Side-chain substitutions in a minibinder against the ATP synthase epsilon chain

The target is the ATP synthase epsilon chain of Acidomonas methanolica: MSVQLEIISPEKLLLRKDVQMAVIPGAEGDIAAMPGHAPIMMMLRGGLVSLYEGGQIVEQYFISGGFADMTAERCTVLADEVKMLSEISIENARTRLAGLESSFANVAAEDISTQDTIARHIQAVRAEIEAAELLLNATRH

The starting binder is a 65-residue minibinder: MSEEADEVIERLIEILERLIEIARRRMAEADDEEEAIPPYFYFRAILEFIRRILRRYLLRRLRRR

Structure prediction before any mutation:
């Protein structure tokens, strides 16, 4: 049995795959989309969407955060960005991280909303770097 | 209109309808509380996402006639 995974982003519009299971980066922890899963909606953090067949990961995507709507038959991920791990530039990501950290340091202490927004972007860029490093380690061996 | 764009729009409408229902239930339960409304934050995020998709889609249609 399978669940239909959809990833929608402004740049790629629609990616669709039928998989036995997908693991997505929920803001409160990773969650699995499987056939018959109870309906749920959640915010997503930056991290990996991992597609499983036969108990093995067959494909992975990095997302920079977003929203998921899960039902028994379909999991729809609305992602701000989606990338194959090979598309990630570690140098570009490190430059963006430095800029975000500088911006965070300049935010007024009482502006909690802006602090939270920048912190989420920082988490996403750090996750992007980790995803790229994961691919490098796999290809070394 | 491309079939992919039509499917994306339809999916976004379905998600928005579910969010509206969730928000209505929460507002009925939390009318005495002073707090940021989590459903409102979700709505802003989804609507901004929809706006980005529709802008891209509409620009492509205007160019094709």
């Amino acid at each position: 049995m399978s669940v239909q995974l959809e990833i929608i982003s402004p740049e790629k519009l629609l990616l669709r795959k039928d998989v036995q299971m997908a693991v997505i980066p929920g803001a409160e922890g990773d969650i699995a989309a499987m056939p018959g899963h109870a309906p749920i909606m959640m915010m997503l953090r930056g991290g990996l969407v991992s597609l499983y067949e036969g108990g093995q990961i067959v494909e992975q995507y990095f997302i920079s955060g977003g929203f998921a709507d899960m039902t028994a038959e379909r999991c729809t991920v609305l992602a701000d960005e989606v990338k194959m791990l090979s598309e990630i530039s570690i140098e570009n990501a490190r430059t963006r991280l430095a800029g975000l950290e500088s911006s965070f340091a300049n935010v007024a202490a009482e502006d909690i909303s802006t602090q939270d927004t920048i912190a989420r972007h920082i988490q996403a860029v750090r996750a992007e770097i980790e995803a790229a490093e994961l691919l490098l380690n796999a290809t070394r061996h | 209109m491309s079939e992919e764009a039509d499917e994306v729009i339809e999916r976004l409408i379905e998600i928005l309808e579910r969010l509206i229902e969730i928000a209505r239930r929460r507002m009925a339960e939390a009318d005495d509380e002073e707090e940021a409304i989590p459903p409102y934050f979700y709505f802003r995020a989804i609507l901004e996402f929809i706006r980005r998709i529709l802008r891209r889609y509409l620009l492509r249609r205007l160019r094709r006639r």

The site lies mainly on the target's strands, where Ile8, Met41, Met43, Phe67 and Leu78 offer a nonpolar surface. Glu6, Arg16, Asp69 and Arg74 add charges, as do Glu11 and Asp80 in loops, with Pro10 next to Glu11. The binder faces this site with two helices. All structures and binding effects described here are computed, and none has been measured. Each mutant is made from, and compared with, the best design so far, called the reference.

1. R26Q leaves predicted binding about the same. Neither arginine nor glutamine at this position of the binder's first helix keeps a contact with the target, so the lost charge appears to matter little. The starting design remains the reference.

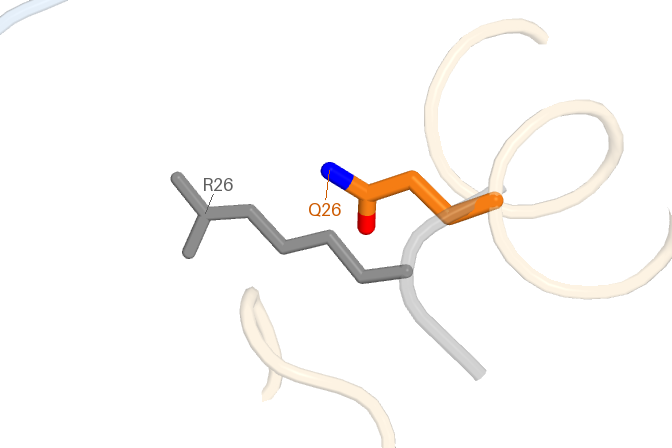
R26Q, with no target residue near enough to draw; close-ups show the old side chain in gray, the new one in orange and target residues in blue. Dashes in these pictures mark polar contacts in a single prediction; the text counts only contacts that most of the models share.

2. With P39L, predicted binding is far stronger, and the mutant becomes the reference. Neither residue contacts the target steadily, so the effect is probably indirect: proline lacks the backbone NH used in helical hydrogen bonding, and leucine may steady the second helix. Elsewhere, binder Ile46 now reaches target Met43 and binder Phe49 reaches target Gly66, while binder Val8 and Arg11 give up some packing.

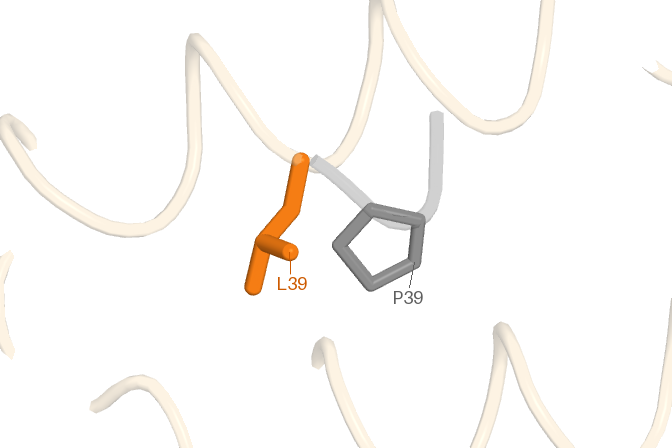
P39L, with the old binder laid onto the new pose and no target residue near enough to draw.

3. R11P makes predicted binding far weaker. In the first helix, Arg11 forms a salt bridge with target Glu6 and lies against target Arg74, despite the like charges of Arg74 and Arg16. Proline keeps none of these contacts and probably also distorts the helix.

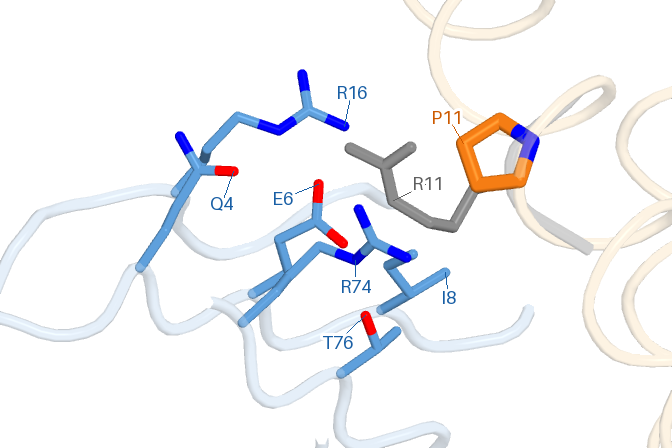
R11P beside target Gln4, Glu6, Ile8, Arg16, Arg74 and Thr76.

4. Combining E4P, L12F and R56H gives far weaker predicted binding. In the first helix, Pro4 still touches target Leu13 but loses the hydrogen bond to its backbone, and Phe12 fails to keep leucine's contact with target Leu78. In the second, His56 stays against target Pro10 without arginine's salt bridge to Glu11. The loss cannot be assigned to any one substitution.

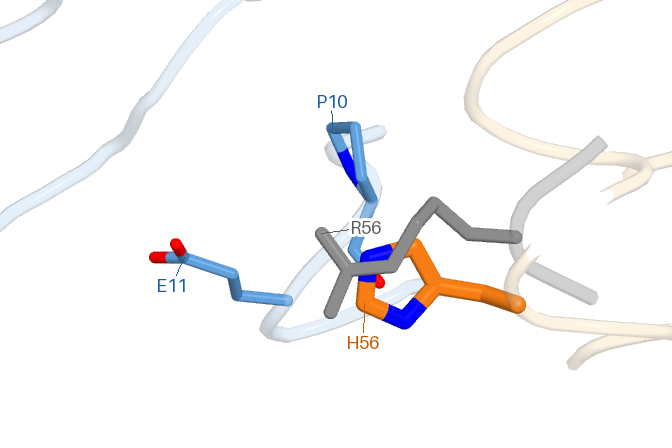
R56H beside target Pro10 and Glu11, with the old binder laid onto the new pose.

5. Predicted binding is weaker with R60N. Late in the second helix, Arg60 rests on target Glu11 and hydrogen-bonds to the backbone of Pro10 and Glu11. Asparagine makes no lasting contact, presumably because it is too short to reach this loop.

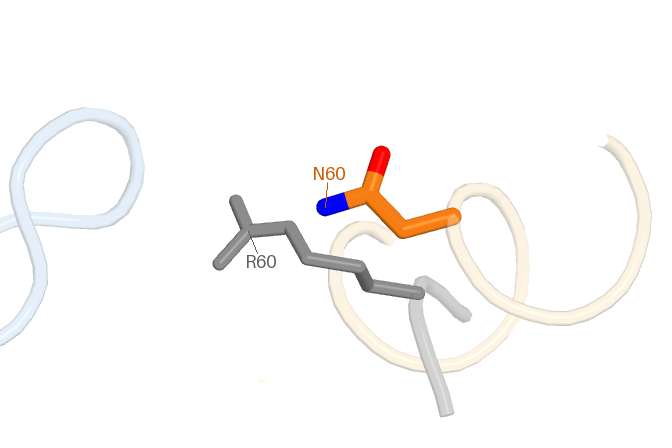
R60N, with the old binder laid onto the new pose and no target residue near enough to draw.

6. L12A yields far weaker predicted binding. Alanine loses the contact that Leu12 makes with target Leu78, and binder Phe49 and Tyr57 also shed some packing. A methyl group likely leaves a gap in the nonpolar middle of the interface.

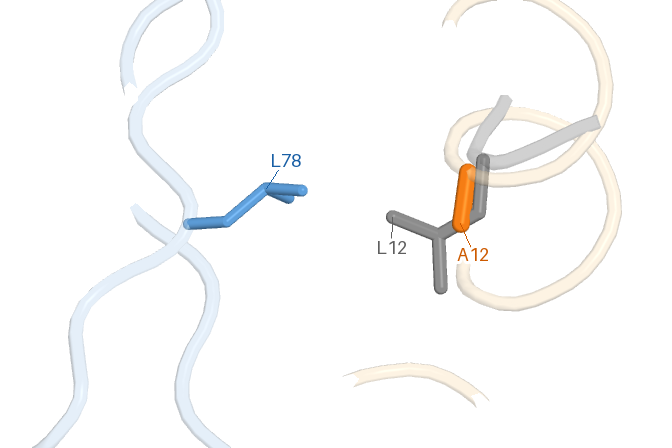
L12A beside target Leu78.

7. For L12W, predicted binding is also far weaker. The mutant has no reliable modelled placement on the target, so its contacts cannot be read. The indole ring may be too large for the space leucine fills against target Leu78.

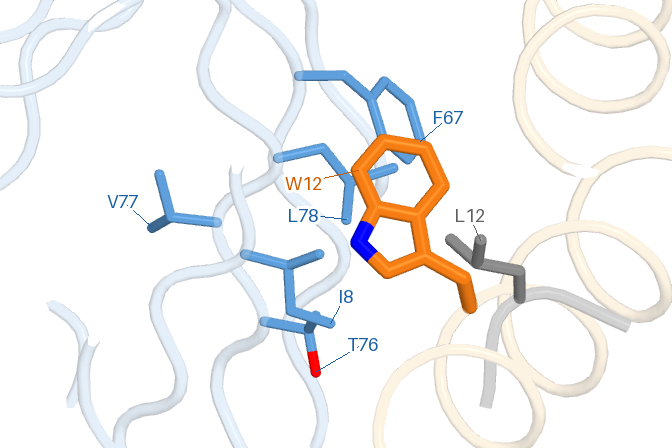
L12W laid onto the earlier design's pose, beside target Ile8, Phe67, Thr76, Val77 and Leu78.

8. I46M strengthens predicted binding and is carried into the reference. From the second helix, isoleucine touches target Met43 and Phe67; methionine keeps these and extends to Met41 and Met42. Its longer, flexible chain seems to follow this nonpolar surface better than a branched one.

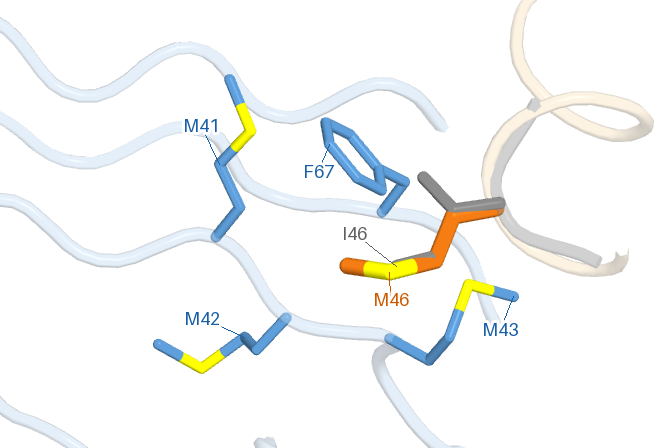
I46M beside target Met41, Met42, Met43 and Phe67.

9. A5Q gives stronger predicted binding and is also retained. Alanine, early in the first helix, has no persistent contact, whereas glutamine hydrogen-bonds to the backbone of target Glu11. This new link to the loop plausibly outweighs the loss of the bond between binder Glu4 and the backbone of target Leu13.

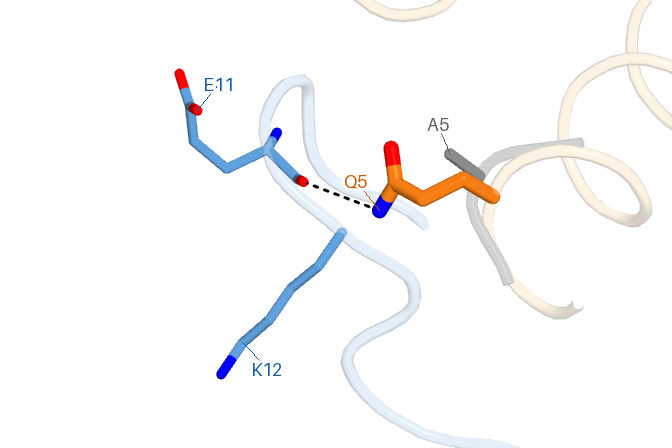
A5Q beside target Glu11 and Lys12.

10. Predicted binding is essentially unchanged by Y40F, and the reference stands. Neither ring engages the target from this position in the second helix, so the hydroxyl appears dispensable.

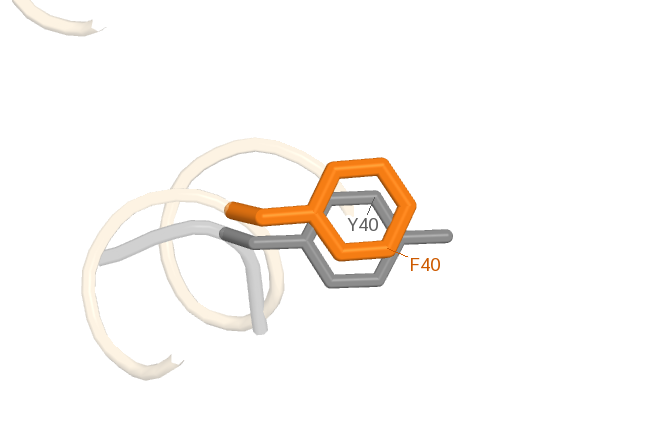
Y40F, with no target residue near enough to draw.

11. L12Y makes predicted binding far weaker. Tyrosine keeps the contact with target Leu78 and adds Ile8, but neighboring contacts rearrange: binder Ile15 and Ile50 gain Leu78 while Ile53 loses it, and binder Phe49 leaves target Ala79. The ring probably disturbs the fit of the helices, so touching more residues need not help.

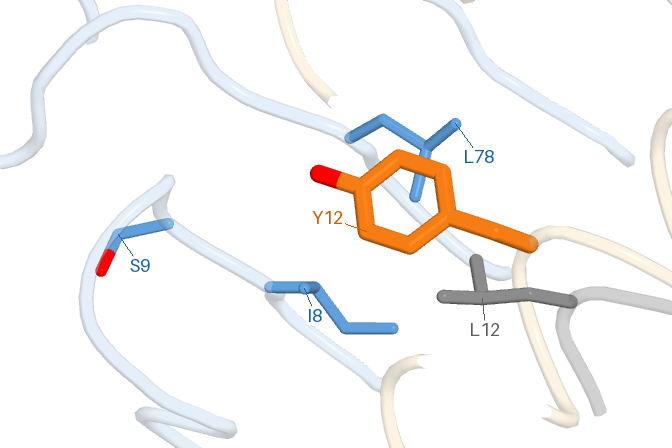
L12Y beside target Ile8, Ser9 and Leu78.

12. With L12R, predicted binding is far weaker, and the model finds no dependable pose. Arginine would put a long, charged group against target Leu78. Taken with the alanine and aromatic mutants, this suggests that the position needs both the size and the nonpolar character of leucine.

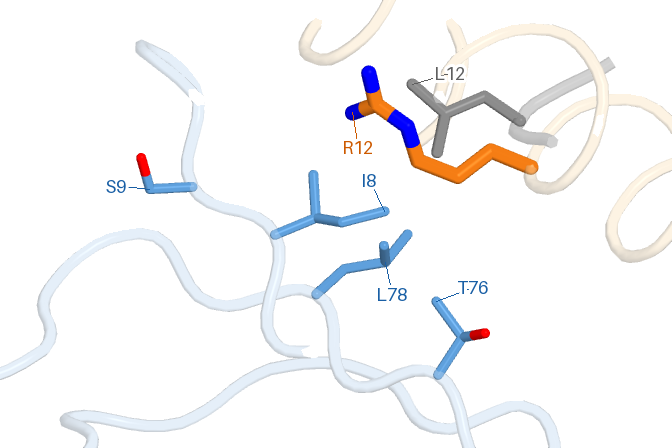
L12R laid onto the earlier design's pose, beside target Ile8, Ser9, Thr76 and Leu78.

13. Y57I results in far weaker predicted binding. From the second helix, Tyr57 lies across target Ile8, Pro10, Glu11 and Lys12 and hydrogen-bonds to the backbone of Ser9 and Lys12. Isoleucine retains only Pro10. Both the broad ring and its hydroxyl are likely to help hold this turn of the target.

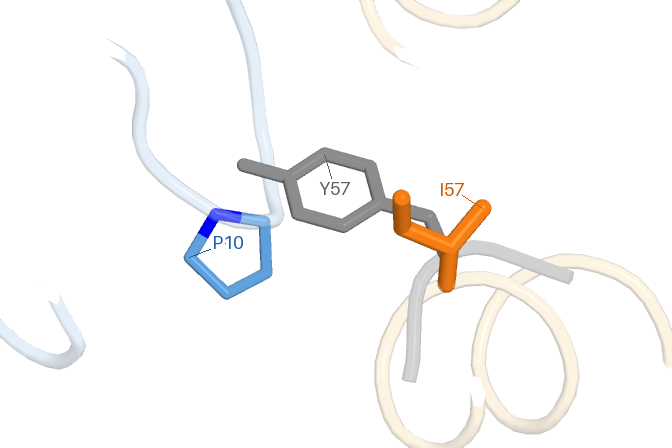
Y57I beside target Pro10, with the old binder laid onto the new pose.

14. Predicted binding weakens with Q5Y. Tyrosine only grazes target Glu11 and loses glutamine's hydrogen bond to its backbone. As the comparison with alanine also suggests, a flexible amide seems to suit this position.

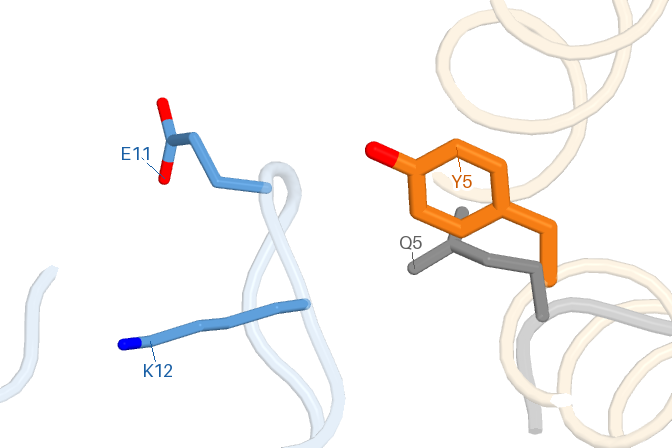
Q5Y beside target Glu11 and Lys12.

15. Together, E34R, R56K and R65A leave predicted binding much as it was, and are not kept. Binder positions 34, in the second helix, and 65, at the chain's end, have no regular target contact before or after. Lys56 stays on target Pro10 but drops the salt bridge to Glu11. That bridge may be dispensable, although the other substitutions could mask its loss.

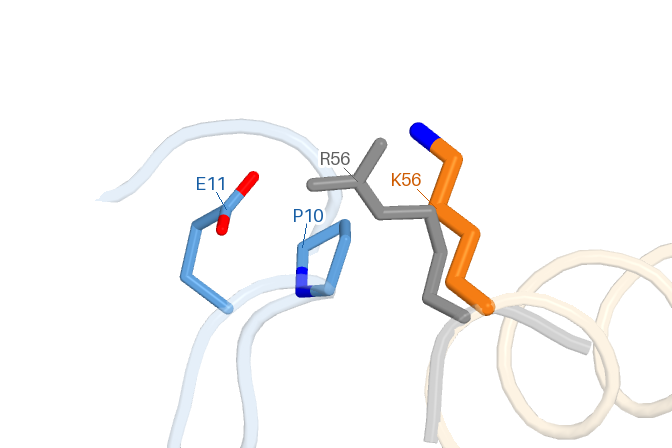
R56K beside target Pro10 and Glu11.

16. I15Q leads to far weaker predicted binding. In the first helix, Ile15 sits against target Phe67, Asp69 and Thr76, whereas glutamine touches only Met41. Binder Tyr57 also loses its hold on target Ile8 and Ser9, although Gln5 gains contacts there. A polar amide is probably a poor replacement for compact hydrocarbon beside Phe67.

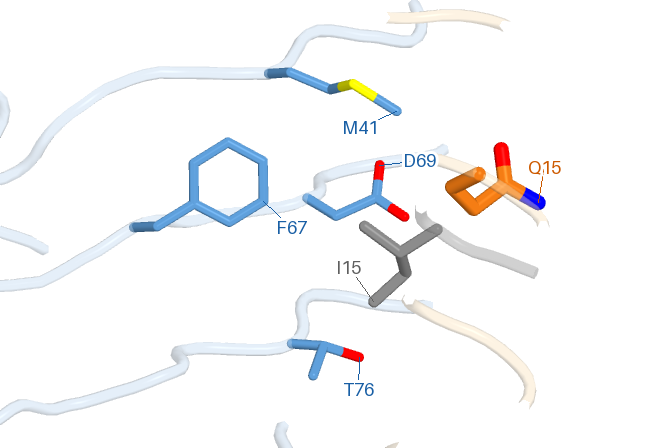
I15Q beside target Met41, Phe67, Asp69 and Thr76.

17. When Q5L, I50Y and Y57K are combined, predicted binding is far weaker, and no trustworthy pose emerges. The mutant removes the amide that bonds to target Glu11, enlarges the second-helix residue resting on target Phe67, and replaces the ring covering the Ile8 to Lys12 turn. Any of these could contribute.

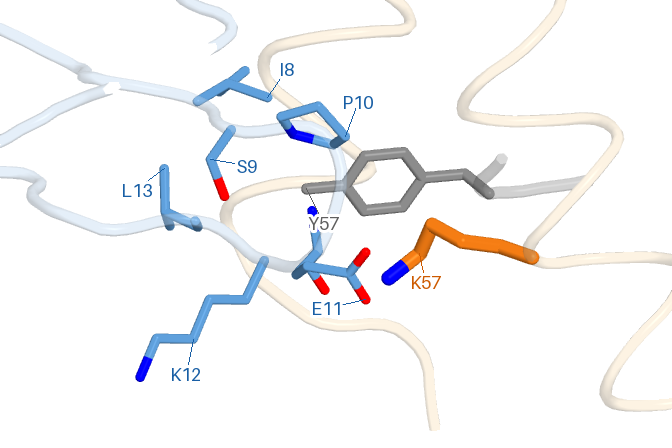
Y57K laid onto the earlier design's pose, beside target Ile8, Ser9, Pro10, Glu11, Lys12 and Leu13.

18. Predicted binding is far weaker with L19I. This first-helix residue keeps its contact with target Met41 and adds Phe67, while binder Met46 loses target Met42 and binder Arg60 loses its bond to the Glu11 backbone. These shifts do not readily explain so large an effect; branching close to the backbone may alter how the helix sits.

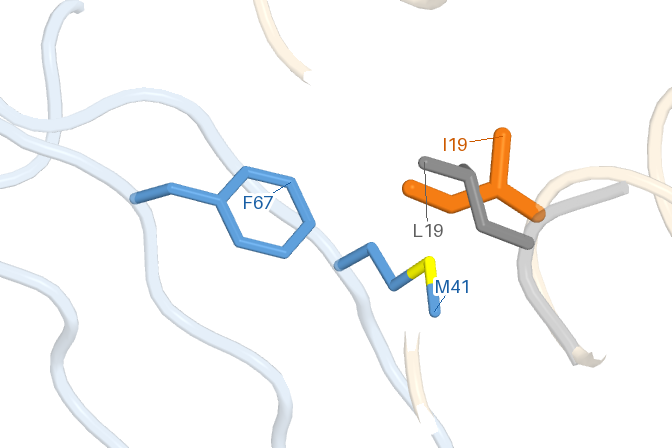
L19I beside target Met41 and Phe67.

19. M1S, I22V and P38R together give stronger predicted binding, and the mutant becomes the reference. Binder positions 1 and 38 make no sustained target contact in either form, and Val22, in the first helix, only brushes target Met41, on which isoleucine rested. The contacts do not explain the gain. Removing another proline from the second helix may help, but no mutant isolates that change.

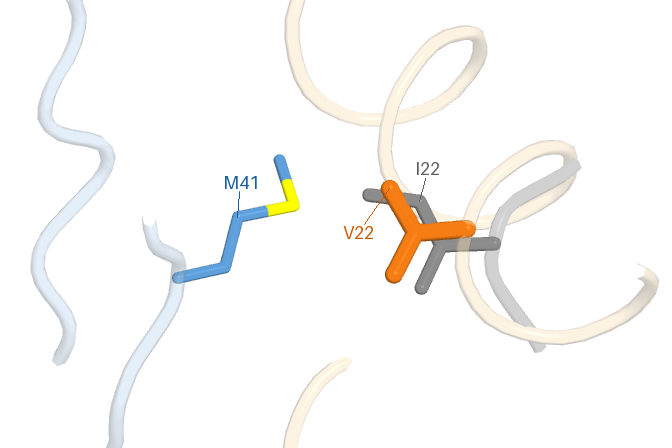
I22V beside target Met41.

This last reference is the best design overall, with a confidently modelled interface and far stronger predicted binding than the start. It carries M1S, A5Q, I22V, P38R, P39L and I46M: SSEEQDEVIERLIEILERLIEVARRRMAEADDEEEAIRLYFYFRAMLEFIRRILRRYLLRRLRRR

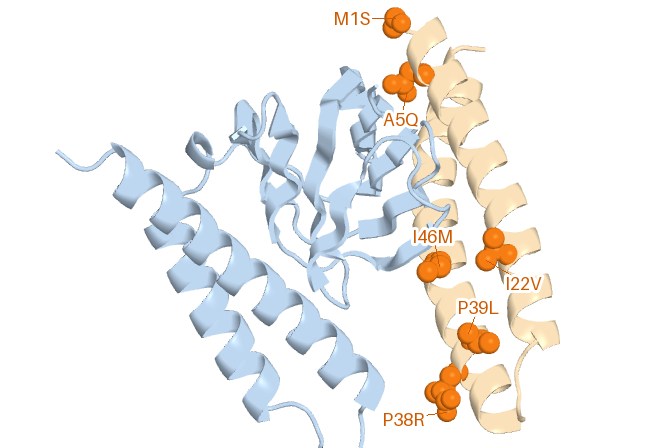
The final complex, with the target in pale blue, the binder in pale orange and side chains that differ from the start as orange spheres.

The predictions favor a binder that covers the target's nonpolar strands with closely fitted side chains: Leu12 against target Leu78, Ile15 against Phe67 and Thr76, Leu19 against Met41, and a flexible Met46 across Met42, Met43 and Phe67. Binder Phe49, Ile50 and Ile53 complete this surface, though none is varied alone. Around target Pro10 and Glu11, the predictions favor side chains that reach the backbone with hydrogen bonds, namely binder Gln5, Tyr57 and Arg60. Binder Arg11, Glu7, Arg18 and Arg52 pair with target Glu6, Arg16, Asp69 and Asp80, respectively, although the worth of each salt bridge is not isolated.

The predictions disfavor a small, aromatic or charged residue at binder position 12, glutamine at 15, isoleucine at 19, and shorter side chains that give up the hydrogen bonds at 57 or 60. They also disfavor proline at helical positions 11 and 39, the second a reminder that a residue can matter without touching the target.